Variants of a minibinder against thioredoxin

The target was thioredoxin from Bacillaceae: MAITKLSTSEEFKSVKENNNAFLLFKNSTTCPISAQAFEEFEKFSQDINQEVYYLNVQESRELSGEVADTFGVKHQSPQALVFNGDHVVWNDSHWRITYSSLSDAAKQYLK

The starting 87-residue minibinder: SAKEINERMMDRLFLLNDELEDKQAELEEDPGSQKIVNQQMDLLNKQEGIARELQRRLGPGDARKRRLVKDVLAHVIEQKAIVKALQ

Backbone model:
């Protein structure tokens, strides 16, 4: 399925308003270390039957900060989050982001 | 357990990366700060120590973790050279 980059608060608000639940990946672009987590996210996105979203932290610091502040989830990068309504129901970060962990979270929370 | 120790060390390793990203953002707003440059080096030294210990601890069955640690260590060595040049 498609992956869609979010850059602005308005784009994020639109996704939240149009979806009961969705997955957002916070990507770091300044360190090659995070590329492995993004590879896992890309593979996962190819197998899920709904659109998934990402932001690049260094390009969208205001949006990245807004997500952390609004939902009370400490910022980390890379970080994957699943939203349901007005709250985050699952998140994980760094080396723990895998095709398996993303698939399990989607199965449980993205019905 | 040894697995739990390794996983906590992996968590610490990548949390240090988050801290280094924060320090880089701070340095961009205060270029030339020797305080921030020294803080970067301290964090990189911690990261290097953890990465090298993880290389000794992780076995053949930990291929993905071993790859991640190898990539972190290579990055740390490169970053230490850059930061040292600023000191």
């Amino acid at each position: 399925m498609a992956i869609t980059k979010l850059s602005t608060s308005e784009e994020f608000k639109s996704v939240k308003e149009n979806n009961n639940a969705f997955l957002l990946f916070k990507n770091s672009t300044t360190c090659p270390i995070s590329a492995q987590a993004f590879e896992e996210f890309e593979k996962f996105s190819q197998d899920i039957n709904q659109e998934v979203y990402y932001l690049n932290v260094q390009e969208s610091r205001e949006l990245s900060g807004e997500v952390a502040d609004t939902f009370g989830v400490k910022h980390q990068s890379p970080q994957a989050l699943v939203f349901n309504g007005d709250h985050v129901v699952w998140n994980d970060s760094h080396w723990r982001i895998t095709y398996s962990s993303l698939s399990d979270a989607a199965k449980q929370y993205l019905k | 357990s040894a697995k739990e120790i390794n996983e906590r060390m992996m968590d610490r390793l990548f949390l240090l990366n988050d801290e280094l990203e924060d320090k880089q953002a701070e340095l961009e707003e205060d270029p030339g700060s020797q305080k921030i440059v020294n803080q970067q080096m301290d964090l990189l030294n911690k990261q290097e120590g953890i990465a090298r210990e993880l290389q000794r601890r992780l076995g053949p069955g930990d291929a993905r973790k071993r790859r991640l640690v190898k990539d972190v260590l290579a990055h740390v060595i490169e970053q230490k050279a850059i930061v040292k040049a600023l000191q």

Nothing here was measured; both the structures and the outcomes are computed predictions.

The first mutant, Phe14→Asn + Lys65→Trp + Asp71→Gln, was predicted to reduce affinity relative to the starting binder, which remained the reference. Phe14, on binder helix 1, had lain against target Ile33, His94 and Trp95, and the smaller, polar Asn no longer reached Trp95. On helix 3, Trp65 still met that tryptophan, but Gln71 gave up a hydrogen bond to target Gln36. Binder Asp11 and Leu68 also stopped packing against Trp95, so poorer burial of its indole was a plausible cost.

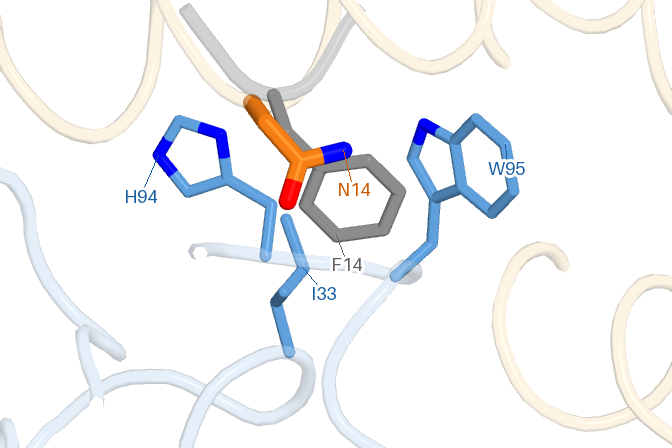
Phe14→Asn, with the old side chain in gray, the new one in orange, and target Ile33, His94 and Trp95 in blue. Dashes in these pictures mark polar contacts in a single prediction; some don't hold up in repeat predictions, and the text doesn't count them.

For Met10→Asp + Asp18→Thr + Leu68→Met, the computed verdict was a severely impaired binder. Positions 10 and 68 kept their partners. Asp18, on helix 1, had touched target Gln76 and hydrogen-bonded to His94 and the Ser77 backbone, whereas Thr made no stable contact. A carboxylate suits such donors, and its loss probably mattered, although the pose also shifted and binder Glu7 and Asp11 came away from target Trp95.

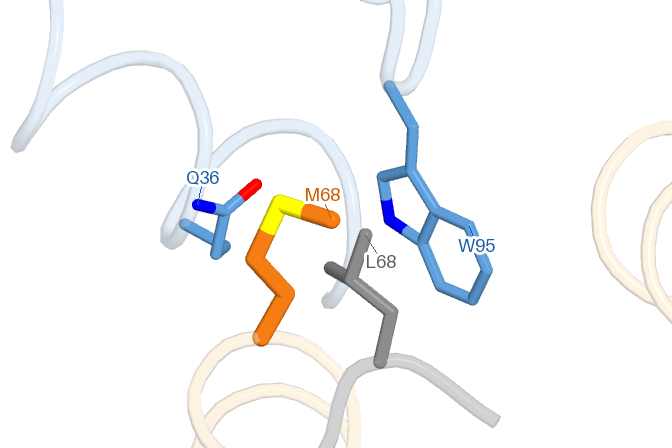
Leu68→Met beside target Gln36 and Trp95.

With Glu7→Gln + Glu21→His + Arg67→Phe, predicted binding went sharply downward. In the reference, Glu7 rested on target Trp95, Glu21 hydrogen-bonded to target Ser28 and Ser77, and Arg67 grazed target Gln36. The mutant could not be placed reliably, so there were no new contacts to interpret.

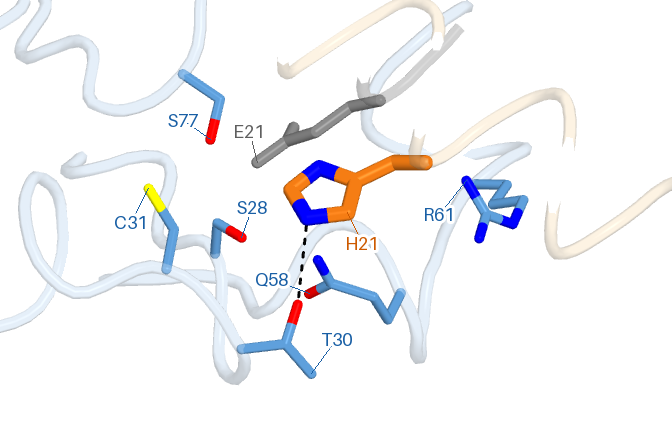
Glu21→His among target Ser28, Thr30, Cys31, Gln58, Arg61 and Ser77.

Where Leu15→Pro + Asp18→Glu was made, modelled affinity fell. Pro15 still touched target His94, and Glu18 kept both hydrogen bonds while losing its packing against that histidine. The contacts changed little, but proline lacks a backbone amide hydrogen and may have strained helix 1.

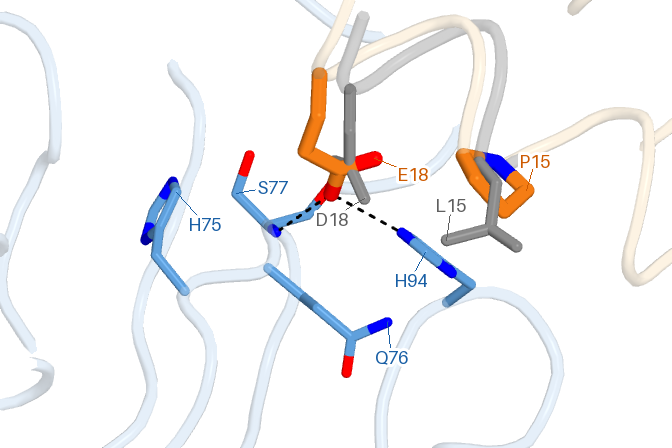
Leu15→Pro + Asp18→Glu near target His75, Gln76, Ser77 and His94.

The Met10→Tyr + Val72→Pro + His75→Ala mutant was classed as affinity-reducing in the prediction. Tyr10 and Pro72 retained their partners, but trimming binder His75 to Ala removed its contact with target Ile33, leaving only Pro32. The binder moved, bringing its Asn17 onto target Cys31, Ile33 and Ser34 while losing hydrogen bonds to target Ser28 and the Trp95 backbone. A proline within helix 3 could have contributed.

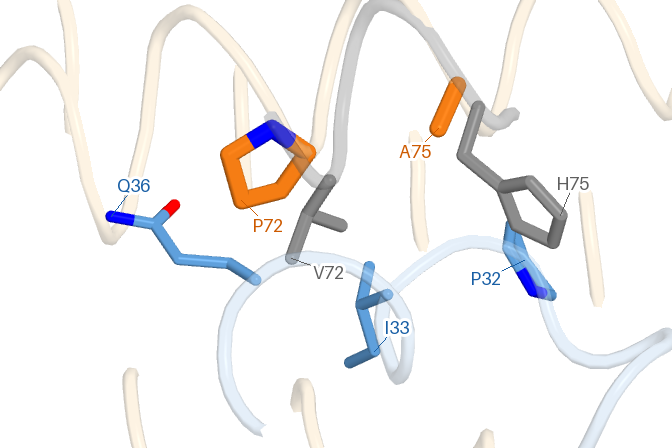
Val72→Pro + His75→Ala near target Pro32, Ile33 and Gln36, with the old binder superposed on the new pose.

The predicted verdict on Glu28→Tyr + His75→Tyr was an improved binder, and both edits were carried into the new reference. Binder position 28, on helix 1, had no persistent target contact before or after. Tyr75 lay against target Pro32, where His had also reached Ile33. Aromatic rings stack well on proline, but the contacts did not explain the gain.

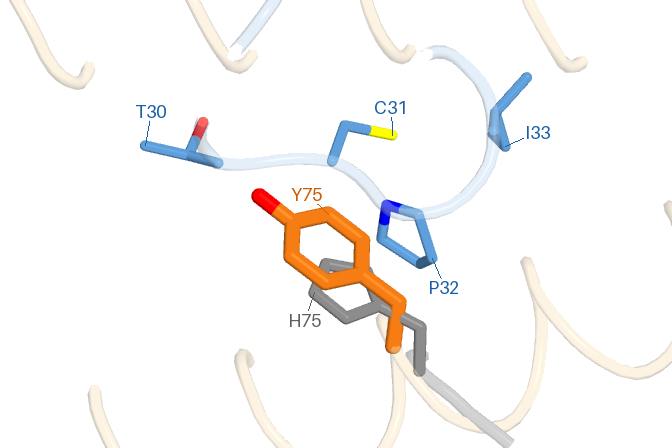
His75→Tyr beside target Thr30, Cys31, Pro32 and Ile33.

Glu7→Arg + Phe14→Met sent computed binding downward. Arg7 only brushed target Trp95, which Glu had packed against. Met14 kept all three partners of Phe, though a flexible chain may fill that space less well than a flat ring. Binder Asp11 and Leu15 lost packing, and a new salt bridge from binder Arg67 to target Glu39 did not compensate.

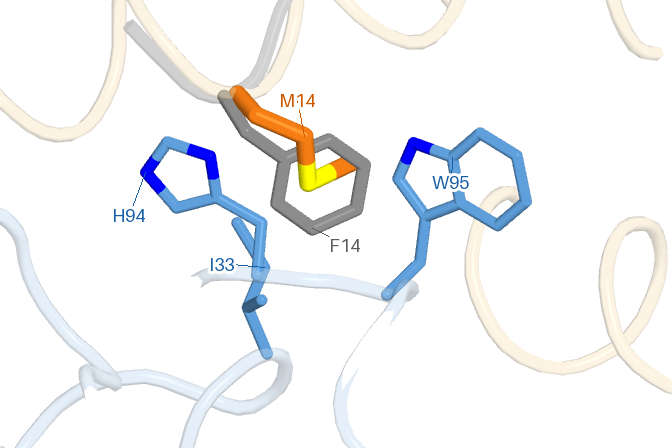
Phe14→Met among target Ile33, His94 and Trp95.

With Asn17→Val + Glu21→Asn + Val72→Ile in place, expected affinity dropped steeply. Position 17 still skimmed target Cys31, and Ile72 still met target Ile33. The clearest change was at position 21, where the shorter, neutral Asn lost the hydrogen bonds to target Ser28 and Ser77. Binder Leu15 and Asp18 shed packing too, suggesting that this stretch of helix 1 had loosened.

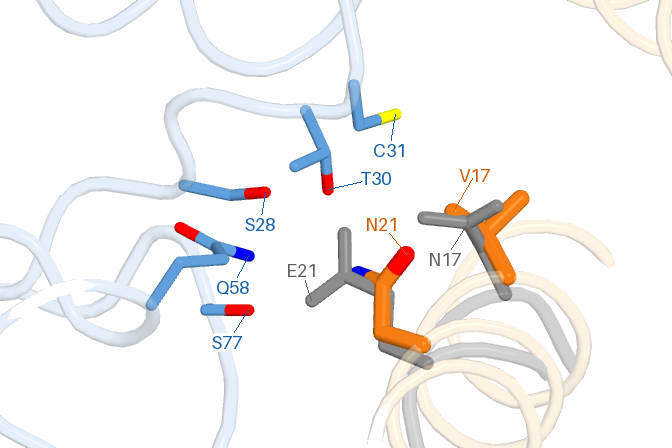
Asn17→Val + Glu21→Asn near target Ser28, Thr30, Cys31, Gln58 and Ser77.

Arg64→Val + Lys65→Met + Val72→His was predicted to be strongly affinity-enhancing, and all three helix 3 edits joined the reference. Val64 abandoned the hydrogen bonds Arg had made to the backbone of target Trp95 and Ile97. Met65 covered Trp95 as Lys had, and His72 left target Ile33 to graze Pro32. Binder Leu68 now reached Ile33 and binder Tyr75 reached target Thr30, while the bond from binder Asp71 to target Gln36 disappeared. The helix may have seated better, but no single edit could be credited.

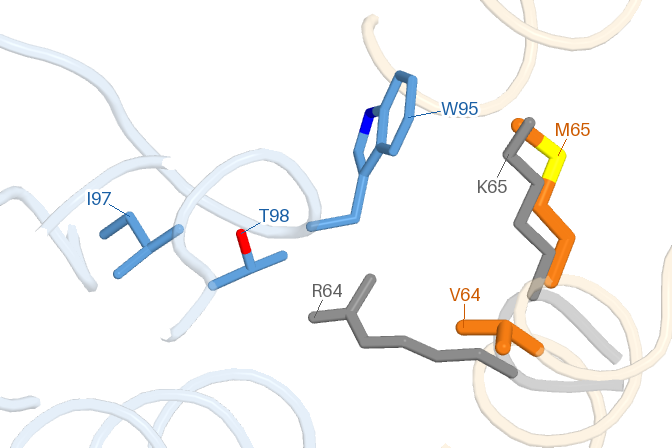
Arg64→Val + Lys65→Met beside target Trp95, Ile97 and Thr98.

Glu7→Asp + Leu68→Tyr was modelled as a roughly equivalent binder, so the reference stood. Asp7 stayed on target Trp95, and Tyr68 touched target Ile33, Gln36 and Trp95 just as Leu had. Binder Asp71 recovered its bond to Gln36. Position 68 apparently had room for a ring.

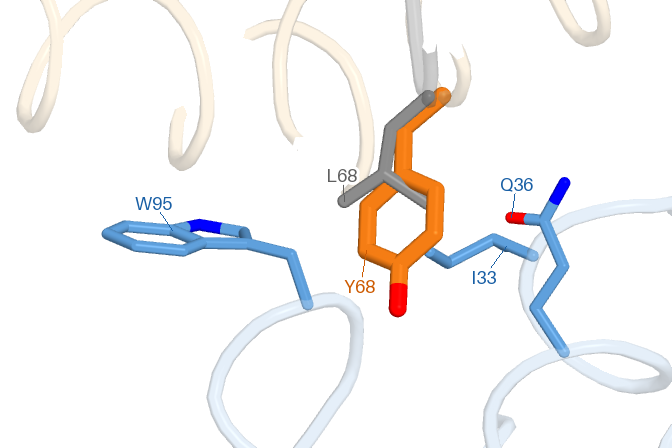
Leu68→Tyr against target Ile33, Gln36 and Trp95.

For Asp11→Phe + Asn17→Asp, the direction of predicted binding was steeply downward. Asp11, on helix 1, had hydrogen-bonded to target Trp95 and formed a salt bridge with target Arg96. Phe could do neither and kept only the packing, a likely source of the loss. Position 17 remained marginal, while binder Leu15 and Asp18 no longer packed against target His94.

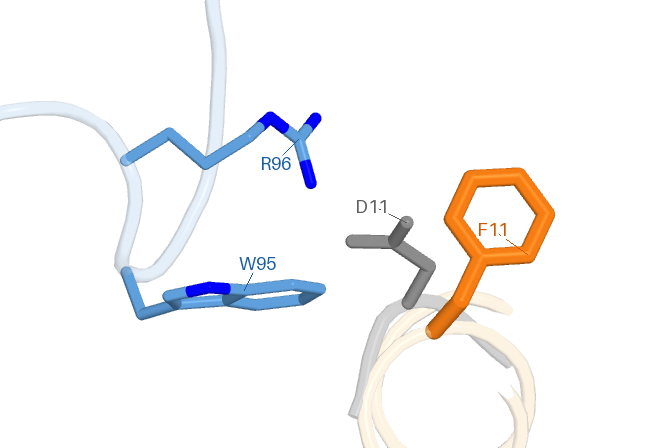
Asp11→Phe beside target Trp95 and Arg96.

Where Met10→Leu + Glu21→Tyr was introduced, computed affinity fell a long way. Leu10 remained on target Trp95. Tyr21 exchanged the two serine hydrogen bonds for bonds to target Arg61 and the Val57 backbone, and also lay against target Gln58 and His75. Meanwhile, packing around target His94 and Trp95 thinned. The ring's new partners seemed a poor substitute for a carboxylate bridging two loops.

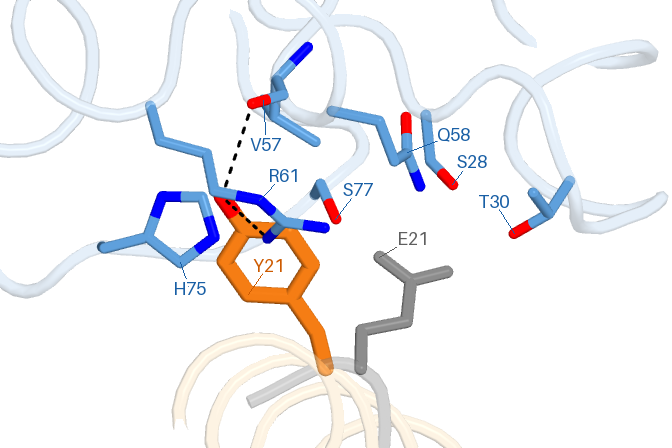
Glu21→Tyr among target Ser28, Val57, Gln58, Arg61, His75 and Ser77.

The prediction classed Leu15→Asn + Leu20→Phe + Asp71→Leu as affinity-reducing. Asn15 traded packing against target His94 for a hydrogen bond to target Gln76, and position 20 stayed out of steady contact. Leu71 settled onto target Pro32 and Gln36, where Asp had only grazed Pro32. Binder Leu68 lost Gln36, however, and binder Asp11 lost its packing on target Trp95. These mixed changes pointed to no single cause.

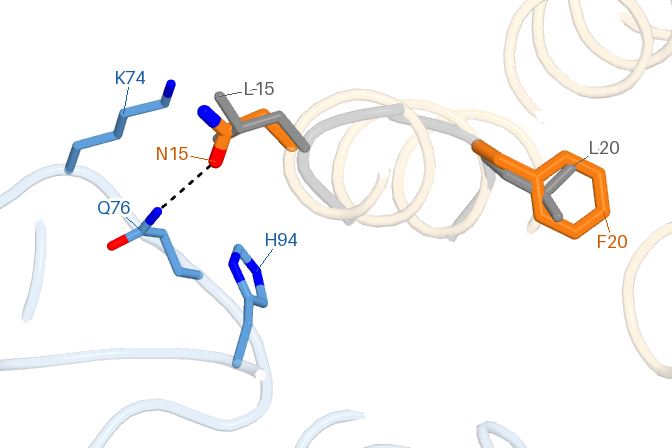
Leu15→Asn + Leu20→Phe with target Lys74, Gln76 and His94.

Glu21→Ile + Leu68→Trp gave a binder predicted to be badly impaired. Trp68 kept the partners of Leu, but Ile21, whose side chain cannot hydrogen-bond, made only glancing contact with target Ser28, Ser77 and their neighbours. As with Asn and Tyr there, losing the serine bonds was the likeliest explanation.

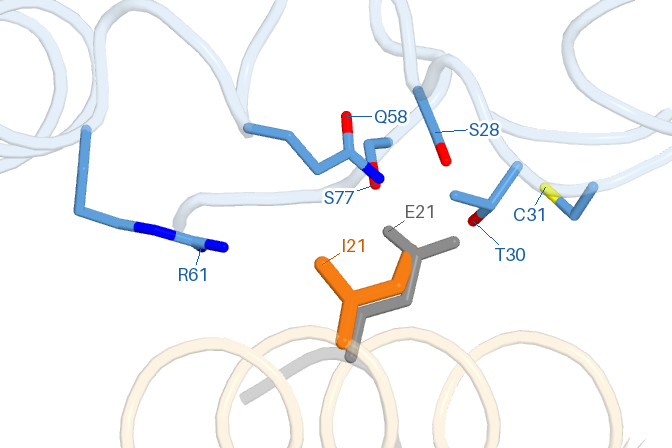
Glu21→Ile among target Ser28, Thr30, Cys31, Gln58, Arg61 and Ser77.

Modelled binding moved downward with Met10→Leu + Ala25→Glu. Leu10 again stayed on target Trp95. On helix 1, Glu25 kept the contact Ala had with target Arg61 and added a salt bridge, while binder Leu68 lost target Ile33. Surface salt bridges often gain little over solvation, and either edit might have carried the cost.

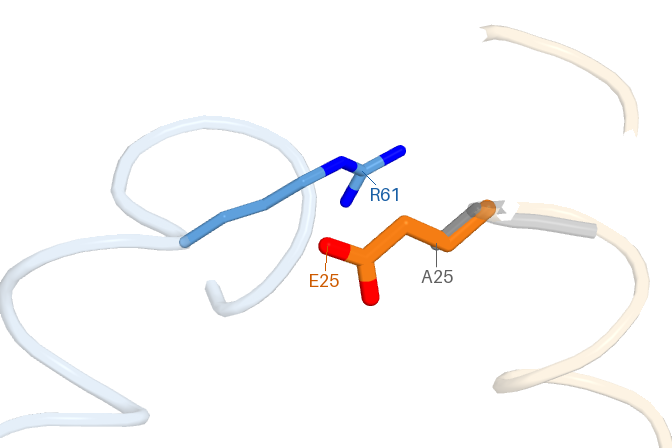
Ala25→Glu beside target Arg61.

Where Leu15→Asn + Met65→Lys was made, predicted affinity was about preserved, and the reference was kept. Asn15 again swapped target His94 for a bond to Gln76, and Lys65 lay on target Trp95 like Met. Unless the edits offset each other, both were tolerated. That suggested the earlier gain on helix 3 owed more to Val64 or His72, and the earlier loss with Asn15 more to Phe20 or Leu71.

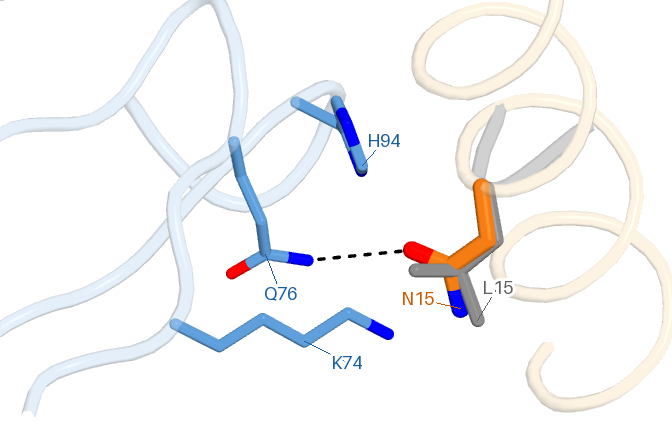
Leu15→Asn near target Lys74, Gln76 and His94.

The best design overall carried Glu28→Tyr + Arg64→Val + Lys65→Met + Val72→His + His75→Tyr. It had a confidently modelled interface and was predicted to bind far better than the start.

Its sequence: SAKEINERMMDRLFLLNDELEDKQAELYEDPGSQKIVNQQMDLLNKQEGIARELQRRLGPGDAVMRRLVKDHLAYVIEQKAIVKALQ

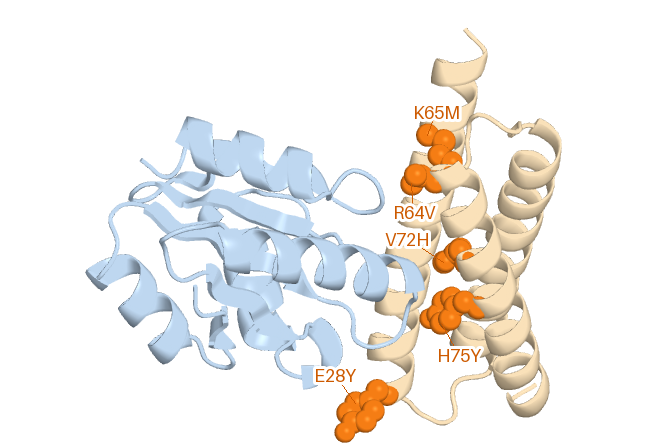
The whole final complex, with the target in pale blue, the binder in pale orange and the side chains that differ from the start as orange spheres.

Against this target, the predictions favored three carboxylates along binder helix 1: Asp11 for target Trp95 and Arg96, Asp18 for target His94 and the Ser77 backbone, and Glu21 for target Ser28 and Ser77. The case was strongest for Glu21, since every mutant replacing it fared far worse, although each carried other edits. They also favored an aromatic Phe14 amid target Ile33, His94 and Trp95, with binder Glu7, Met10, Met65 and Leu68 covering more of the tryptophan. Mutants with Asp7 and Tyr68, or Asn15 and Lys65, did about as well.

On helix 3, the preferred combination was Val64, Met65 and His72, with Tyr75 against target Thr30, Cys31 and Pro32. The predictions argued against prolines within either contacting helix, against replacing Phe14 with Asn or Met, and against trading the three carboxylates for neutral side chains, even when the trade brought new contacts.